# Mutating a nanobody against a Caenorhabditis briggsae T20D4.11-like domain-containing protein

Target: MRKINTTCTDFLKCATKFKCGRTRKDVEEINKAVTLCDFHAFHLSPGWLDCVEKLDTTCVREWDPFPDLEGTEEENTVKQKEACRNFFGKDNCMEKEMLDMCSLDLWEDIRKHYLATNKVIKACDFD

Starting nanobody, numbered sequentially: QVQLQESGGGLVQAGGSLRLSCAASGRTSSIKLMGWFRQAPGKEREFVAAVRLYDGRTYNADSVKGRFTISRDNAKNTVSLQMNSLKPEDTAVYYCAAGAIGSLRLELYDYWGQGTQVTVSS

Modelled complex:
């Protein structure tokens, strides 16, 4: 993967042009990279930064939708199942706090980016 | 804007030590995790160590356990990597990285420094 912030910006400018004439598999890999780059760009956005600066809560601090699977197979299965059940925090607390302290528009952006990234890394099966 | 600046790289003899530092500046309140990756020529970038900022929990790659220690400065969003008992295979560009989510996965770190060269000679 290329260097993050600058590389993603340059990649996104050219991504549509790179798809022409490519195989379906190549286009899929480009689309995955676009999704991840959009995810990182979102975390640089004023909307995201303005919102999370207001939130110094246990919900936000402990929110771990993509946990590390460093244990045994059994431990990782339990950890992944818990993360998927709490994908937007315990008792959906991320939605509640983002709507309360920020905005519906931002919450919808958060939900969109995190669900799209989930599909790329295949962490949770919500379908 | 979040910027990460590494310092402390250089040339050292095998068996020696170096201390890397990374300072985060700008809008840093969103950062949950800071850490280090490294990349040797022709190799993939690999995880080295990380610290979770809200509770101080640390993580180390197996290849550096017992030799490298990550720590943070509570007064600033600064982390350091103390590298002891250095080996020629530790030679790489070391990148500071930070994430808005607390994942150690390479593709989920949002912010990266420019890197600092560490060279360990025989």
């Amino acid at each position: 993967m290329r260097k993050i912030n600058t590389t993603c910006t340059d990649f996104l400018k050219c991504a549509t042009k790179f798809k022409c004439g490519r195989t379906r598999k190549d286009v899929e890999e480009i689309n995955k990279a676009v999704t991840l780059c959009d995810f990182h760009a979102f975390h640089l956005s004023p909307g995201w930064l303005d919102c999370v600066e207001k939130l110094d809560t246990t919900c936000v601090r402990e929110w771990d939708p993509f946990p590390d699977l460093e244990g045994t197979e059994e431990e990782n299965t339990v950890k992944q199942k818990e993360a998927c059940r709490n994908f937007f925090g315990k008792d959906n607390c991320m939605e509640k706090e983002m709507l309360d302290m920020c905005s519906l528009d931002l919450w919808e952006d958060i939900r969109k980016h995190y669900l799209a990234t989930n599909k790329v890394i295949k962490a949770c099966d919500f379908d | 804007q979040v910027q990460l600046q590494e310092s402390g790289g250089g040339l050292v003899q095998a068996g020696g030590s170096l201390r890397l530092s990374c300072a985060a500046s700008g809008r840093t309140s969103s950062i949950k995790l800071m850490g280090w990756f490294r990349q040797a020529p022709g190799k993939e970038r690999e995880f080295v160590a990380a610290v979770r900022l809200y509770d101080g929990r640390t993580y180390n790659a197996d290849s550096v356990k017992g030799r490298f220690t990550i720590s943070r400065d509570n007064a600033k969003n600064t982390v350091s990597l103390q590298m002891n008992s250095l080996k020629p295979e530790d030679t790489a560009v070391y990148y500071c990285a930070a994430g808005a989510i607390g994942s150690l996965r390479l593709e989920l770190y949002d912010y990266w420094g420019q890197g600092t060269q560490v060279t360990v000679s025989s």

All structures and outcomes here came from model predictions, not experiments.

## Trial 1: p.Ser29Ala + p.Gly102Thr + p.Leu106Glu

Evaluating p.Ser29Ala + p.Gly102Thr + p.Leu106Glu suggested better binding, and this variant became the current lead. In CDR3, Gly102 had only grazed the target, whereas threonine packed against and hydrogen-bonded to target Asp64. In CDR1, Ala29 settled against target Glu53, which serine had hardly reached. Position 106 made no lasting contact either way, and no single mutation could be credited.

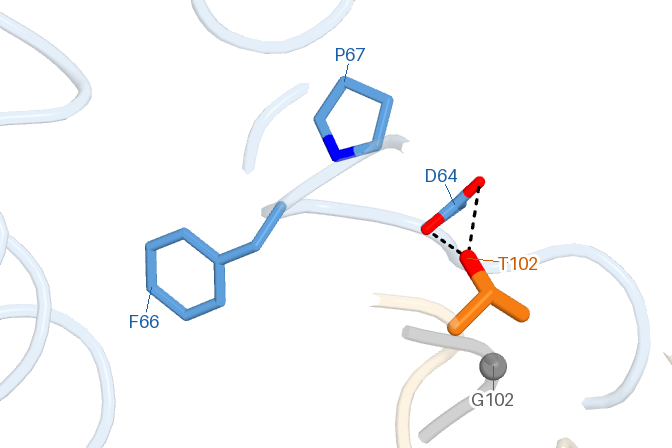
The p.Gly102Thr site with target Asp64, Phe66 and Pro67, showing the old side chain in gray, the new in orange and the target's residues in blue. Throughout, dashed lines are the polar contacts of just the one model drawn; the text follows the consensus of the predictions, so the two can differ.

## Trial 2: p.Ile101Val + p.Glu107Ala

Given p.Ile101Val + p.Glu107Ala, the variant was expected to surpass the current lead, and replaced it. Both CDR3 side chains shrank. Val101 kept target Phe66 and Tyr114 but gave up Phe39. Ala107 lost target Leu36 while keeping a backbone hydrogen bond to His40. These losses offered no explanation for the gain.

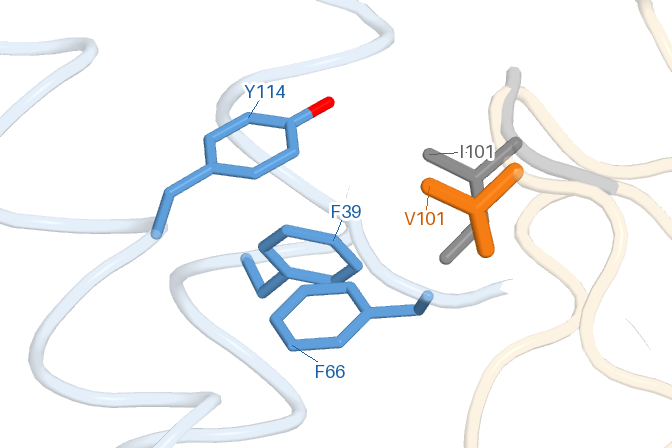
The p.Ile101Val site with target Phe39, Phe66 and Tyr114.

## Trial 3: p.Lys32Arg + p.Ser103Ile + p.Tyr111Asn

Think of p.Lys32Arg + p.Ser103Ile + p.Tyr111Asn as a large predicted downgrade, which was discarded. In the current lead, CDR1's Lys32 hydrogen-bonded to the backbone of target Val60 and Trp63, Ser103 paired backbones with target Phe66, and CDR3's Tyr111 engaged target His43 and Leu44. The variant could not be placed reliably, so the damaging change remained unknown.

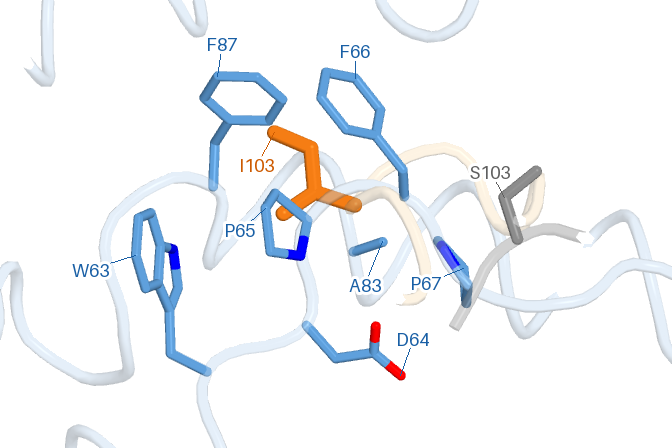
The p.Ser103Ile site, laid onto the earlier design's pose, with target Trp63 through Pro67, Ala83 and Phe87.

## Trial 4: p.Ser103Arg

For p.Ser103Arg, predicted binding improved, making this the current lead. Arginine preserved serine's backbone pairing and packing with target Phe66. It also packed against target Leu69 and hydrogen-bonded to Gln80 and the Pro67 backbone. A long side chain tipped with hydrogen-bond donors probably suited this loop by reaching partners that serine could not.

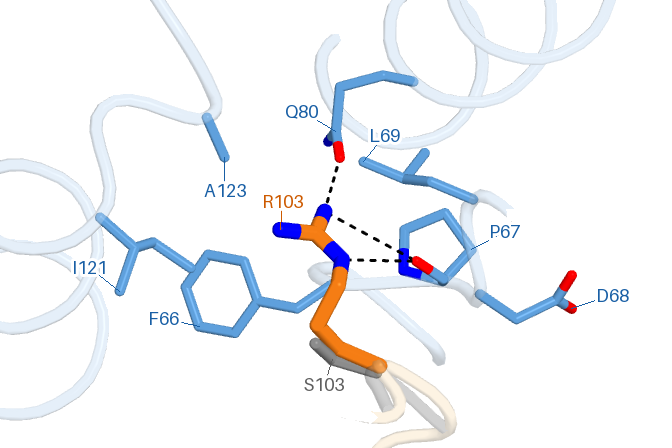
The p.Ser103Arg site with target Phe66 through Leu69, Gln80, Ile121 and Ala123.

## Trial 5: p.Arg27Ile

Modelling p.Arg27Ile suggested poorer binding, so arginine stayed. In CDR1, Arg27 had lain against target Leu49 and Glu53 and formed a salt bridge with Asp50. Isoleucine held none of these, and the binder's Thr28 lost its backbone hydrogen bond to Glu53. A branched, nonpolar residue seemed a poor match for this acidic patch.

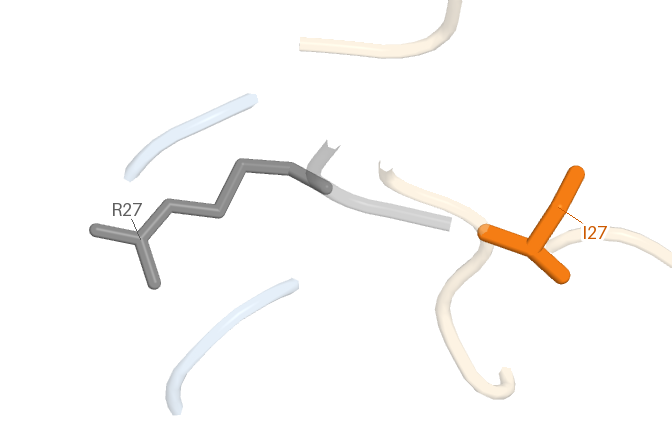
The p.Arg27Ile site, with the old binder laid onto the new pose and no target residue close enough to draw.

## Trial 6: p.Val101Met + p.Ala107Trp + p.Tyr111Ala

With p.Val101Met + p.Ala107Trp + p.Tyr111Ala, expected binding fell far short of the current lead, and the set was dropped. Met101 traded target Pro65 for Phe39, and Trp107 merely kept the backbone bond to target His40. Ala111 lost tyrosine's hold on target His43 and Leu44, a plausible cause, though the added bulk at the other sites may have contributed.

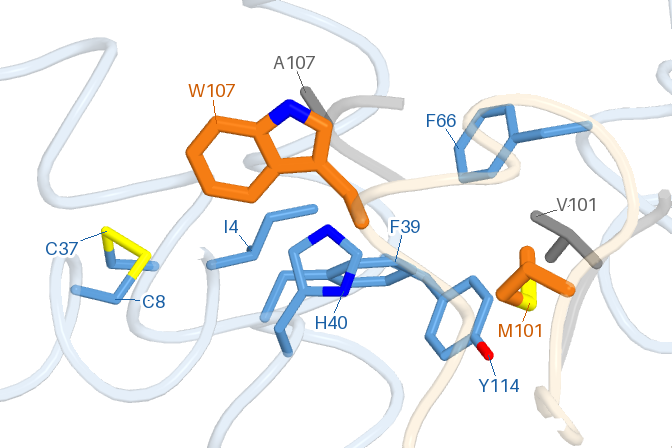
The p.Val101Met and p.Ala107Trp sites with nearby target residues, including Phe39, His40, Phe66 and Tyr114.

## Trial 7: p.Leu104Tyr

p.Leu104Tyr amounted to a large downgrade in predicted binding and was not kept. Leucine, in CDR3, had rested on target Glu70. Tyrosine kept that contact, added a hydrogen bond and reached target Asp68, while the binder's Arg105 came off target Ile121. The ring may have strained the loop's fit, but the contacts did not explain so steep a drop.

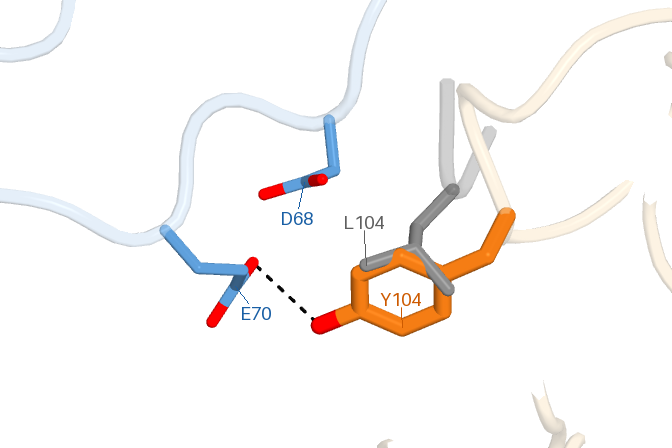
The p.Leu104Tyr site with target Asp68 and Glu70.

## Trial 8: p.Ile31Leu + p.Gly99Ser

After p.Ile31Leu + p.Gly99Ser, computed binding remained about the same, and the current lead stood. Neither position 31 in CDR1 nor 99 in CDR3 touched the target consistently, before or after. The binder's Ala100 lost its packing against target His43 at no evident cost.

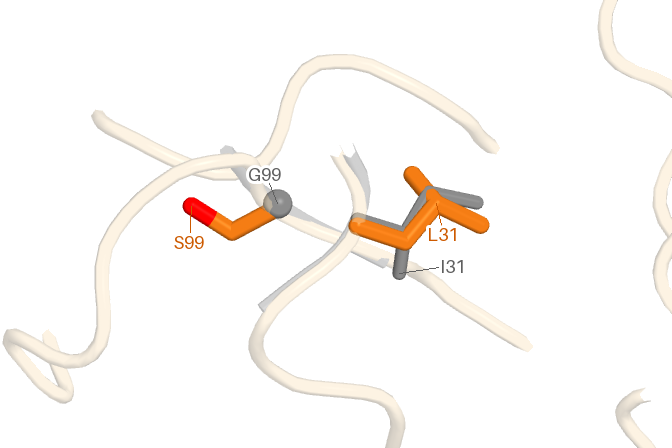
The p.Ile31Leu and p.Gly99Ser sites, with no target residue close enough to draw.

## Trial 9: p.Ala100Gly + p.Leu104Tyr + p.Tyr109Arg

Assessing p.Ala100Gly + p.Leu104Tyr + p.Tyr109Arg suggested much poorer binding, and these CDR3 mutations were set aside. Without alanine's methyl group, Gly100 only brushed target His43. Position 109 remained marginal to target His40, and Tyr104 lay on target Glu70. Since that tyrosine had caused a large predicted loss alone, the other two mutations could not be judged.

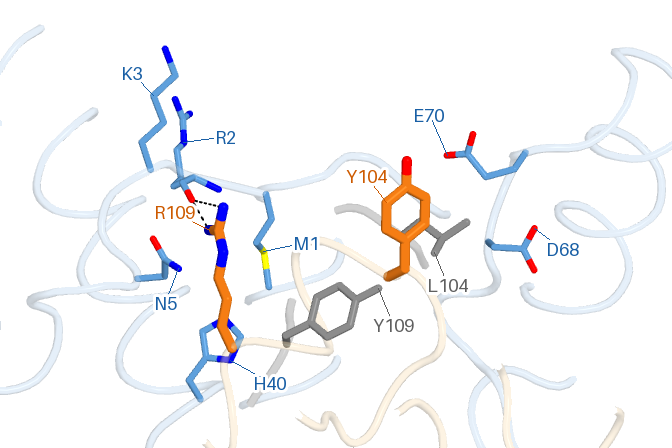
The p.Tyr109Arg and p.Leu104Tyr sites with nearby target residues, including His40, Asp68 and Glu70.

## Trial 10: p.Ile31Leu + p.Arg105Glu

Given p.Ile31Leu + p.Arg105Glu, the variant was expected to roughly equal the current lead, which was retained. Leu31 again stayed clear of the target. Reversing the charge at CDR3 position 105 nearly erased its packing on target Ile121. That contact therefore looked dispensable, and its loss was unlikely to explain the Tyr104 results.

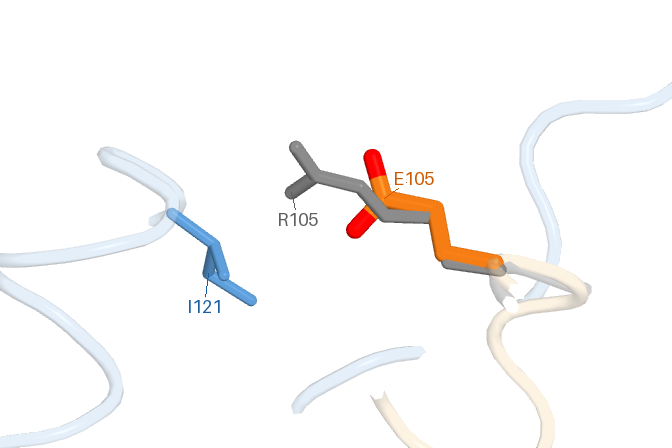
The p.Arg105Glu site with target Ile121.

## Trial 11: p.Arg27His + p.Ala100Leu + p.Asp110Val

Consider p.Arg27His + p.Ala100Leu + p.Asp110Val a predicted upgrade, which became the current lead. In CDR3, Leu100 extended alanine's packing from target His43 to Trp48. Val110 gave up aspartate's hydrogen bonds to target His40 and His43, but packed against both and Phe39, and bonded to His40 through its backbone. Nonpolar side chains plausibly suited this ring-rich surface. His27 lost the salt bridge to target Asp50 and rested on Val52 and Glu53.

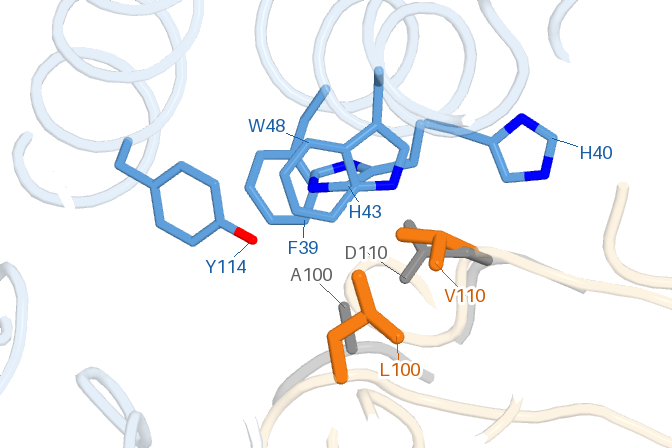
The p.Asp110Val and p.Ala100Leu sites with target Phe39, His40, His43, Trp48 and Tyr114.

## Trial 12: p.Tyr59Arg + p.Arg103Val + p.Tyr111Phe

For p.Tyr59Arg + p.Arg103Val + p.Tyr111Phe, predicted binding deteriorated sharply, and none was kept. CDR2's Tyr59 had packed on target Glu70, Arg103 had gripped the target's Phe66 loop, and Tyr111 had hydrogen-bonded to target Trp48 and the His43 backbone. Valine lacks arginine's reach and phenylalanine lacks tyrosine's hydroxyl, but with no trustworthy binding arrangement, the cause stayed uncertain.

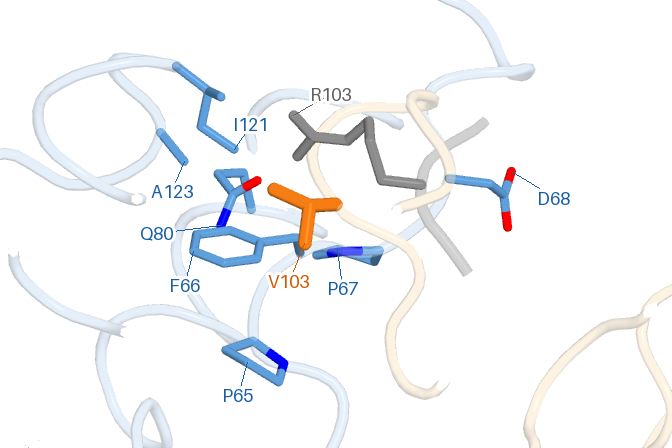
The p.Arg103Val site, laid onto the earlier design's pose, with target Pro65 through Asp68, Gln80, Ile121 and Ala123.

## Trial 13: p.His27Arg

Modelling p.His27Arg suggested essentially unchanged binding, so histidine stayed. Arginine left target Val52, kept Glu53, and recovered Leu49 and the Asp50 salt bridge. That bridge thus appeared optional, and the gain in trial 11 probably came from Leu100, Val110 or both.

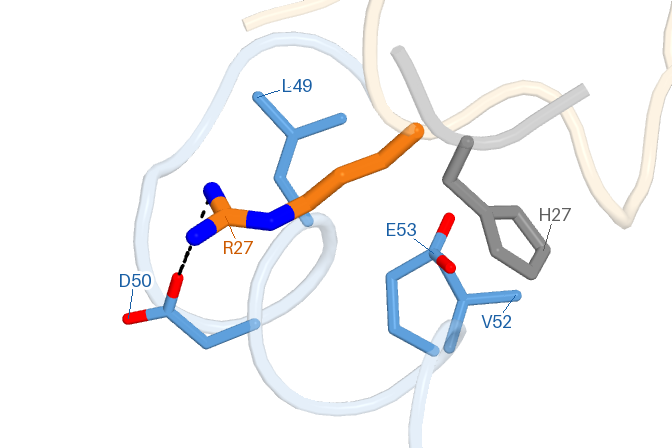
The p.His27Arg site with target Leu49, Asp50, Val52 and Glu53.

## Trial 14: p.Arg52Ser + p.Leu104Ile + p.Ala107Asp

With p.Arg52Ser + p.Leu104Ile + p.Ala107Asp, binding was expected to about match the current lead, which stayed. In CDR2, Ser52 shed both a salt bridge to target Asp68 and a like-charge encounter with Lys79, effects that may have cancelled. Ile104 packed on target Glu70 as leucine had. Asp107 kept alanine's contact with target Leu36 and added a backbone hydrogen bond to His40.

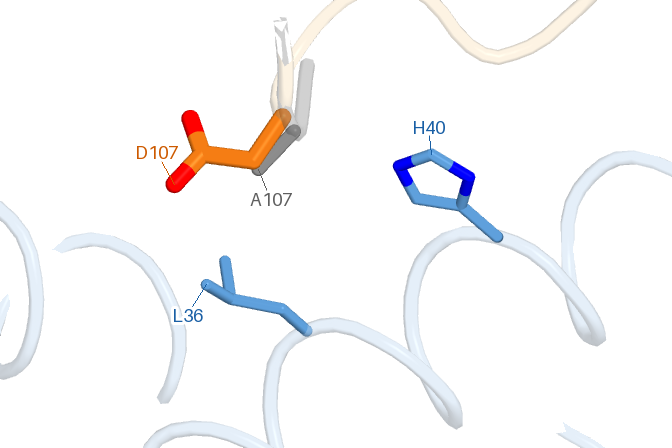
The p.Ala107Asp site with target Leu36 and His40.

## Trial 15: p.Ser30Tyr

Think of p.Ser30Tyr as neutral for predicted binding; it was not carried forward. In CDR1, serine had skimmed target Val52 and Val60, whereas tyrosine packed against Trp48 and Val52. The binder's His27 lost Val52, so the new packing may partly have replaced an existing contact.

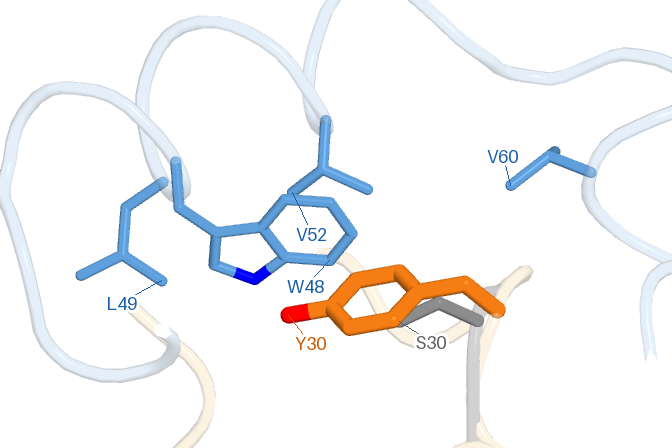
The p.Ser30Tyr site with target Trp48, Leu49, Val52 and Val60.

## The final design

The best design came from trial 11 and carried p.Arg27His + p.Ser29Ala + p.Ala100Leu + p.Ile101Val + p.Gly102Thr + p.Ser103Arg + p.Leu106Glu + p.Glu107Ala + p.Asp110Val. It was predicted to bind far better than the starting nanobody, with a confidently modelled interface.

Final sequence: QVQLQESGGGLVQAGGSLRLSCAASGHTASIKLMGWFRQAPGKEREFVAAVRLYDGRTYNADSVKGRFTISRDNAKNTVSLQMNSLKPEDTAVYYCAAGLVTRLREALYVYWGQGTQVTVSS

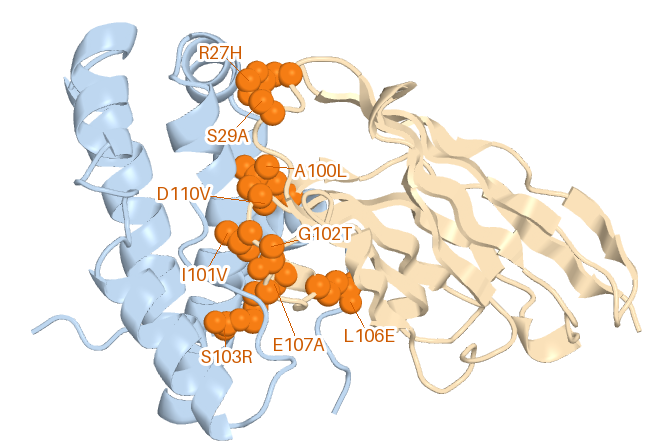
The whole final complex, with the target pale blue, the binder pale orange and side chains that differ from the start as orange spheres.

## What this target wants from a binder

The predictions favored a CDR3 that spanned two surfaces. Along the target loop from Asp64 to Glu70, they favored binder Val101 for packing, Thr102 for hydrogen bonding, an aliphatic residue at 104 and, most clearly, the long, polar Arg103. Against target Phe39, His40, His43 and Trp48, they favored nonpolar Leu100 and Val110, tested only together, alongside Leu108 and the hydrogen-bonding ring of Tyr111. In CDR1, histidine or arginine at 27 suited the patch around target Glu53, while Lys32 held the target backbone.

The clearest things to avoid were binder Tyr104 and Ile27, each predicted to weaken binding alone. Every variant that replaced Tyr111 also fared far worse in the models, though always with other mutations present. Extra contacts did not by themselves guarantee better predicted binding.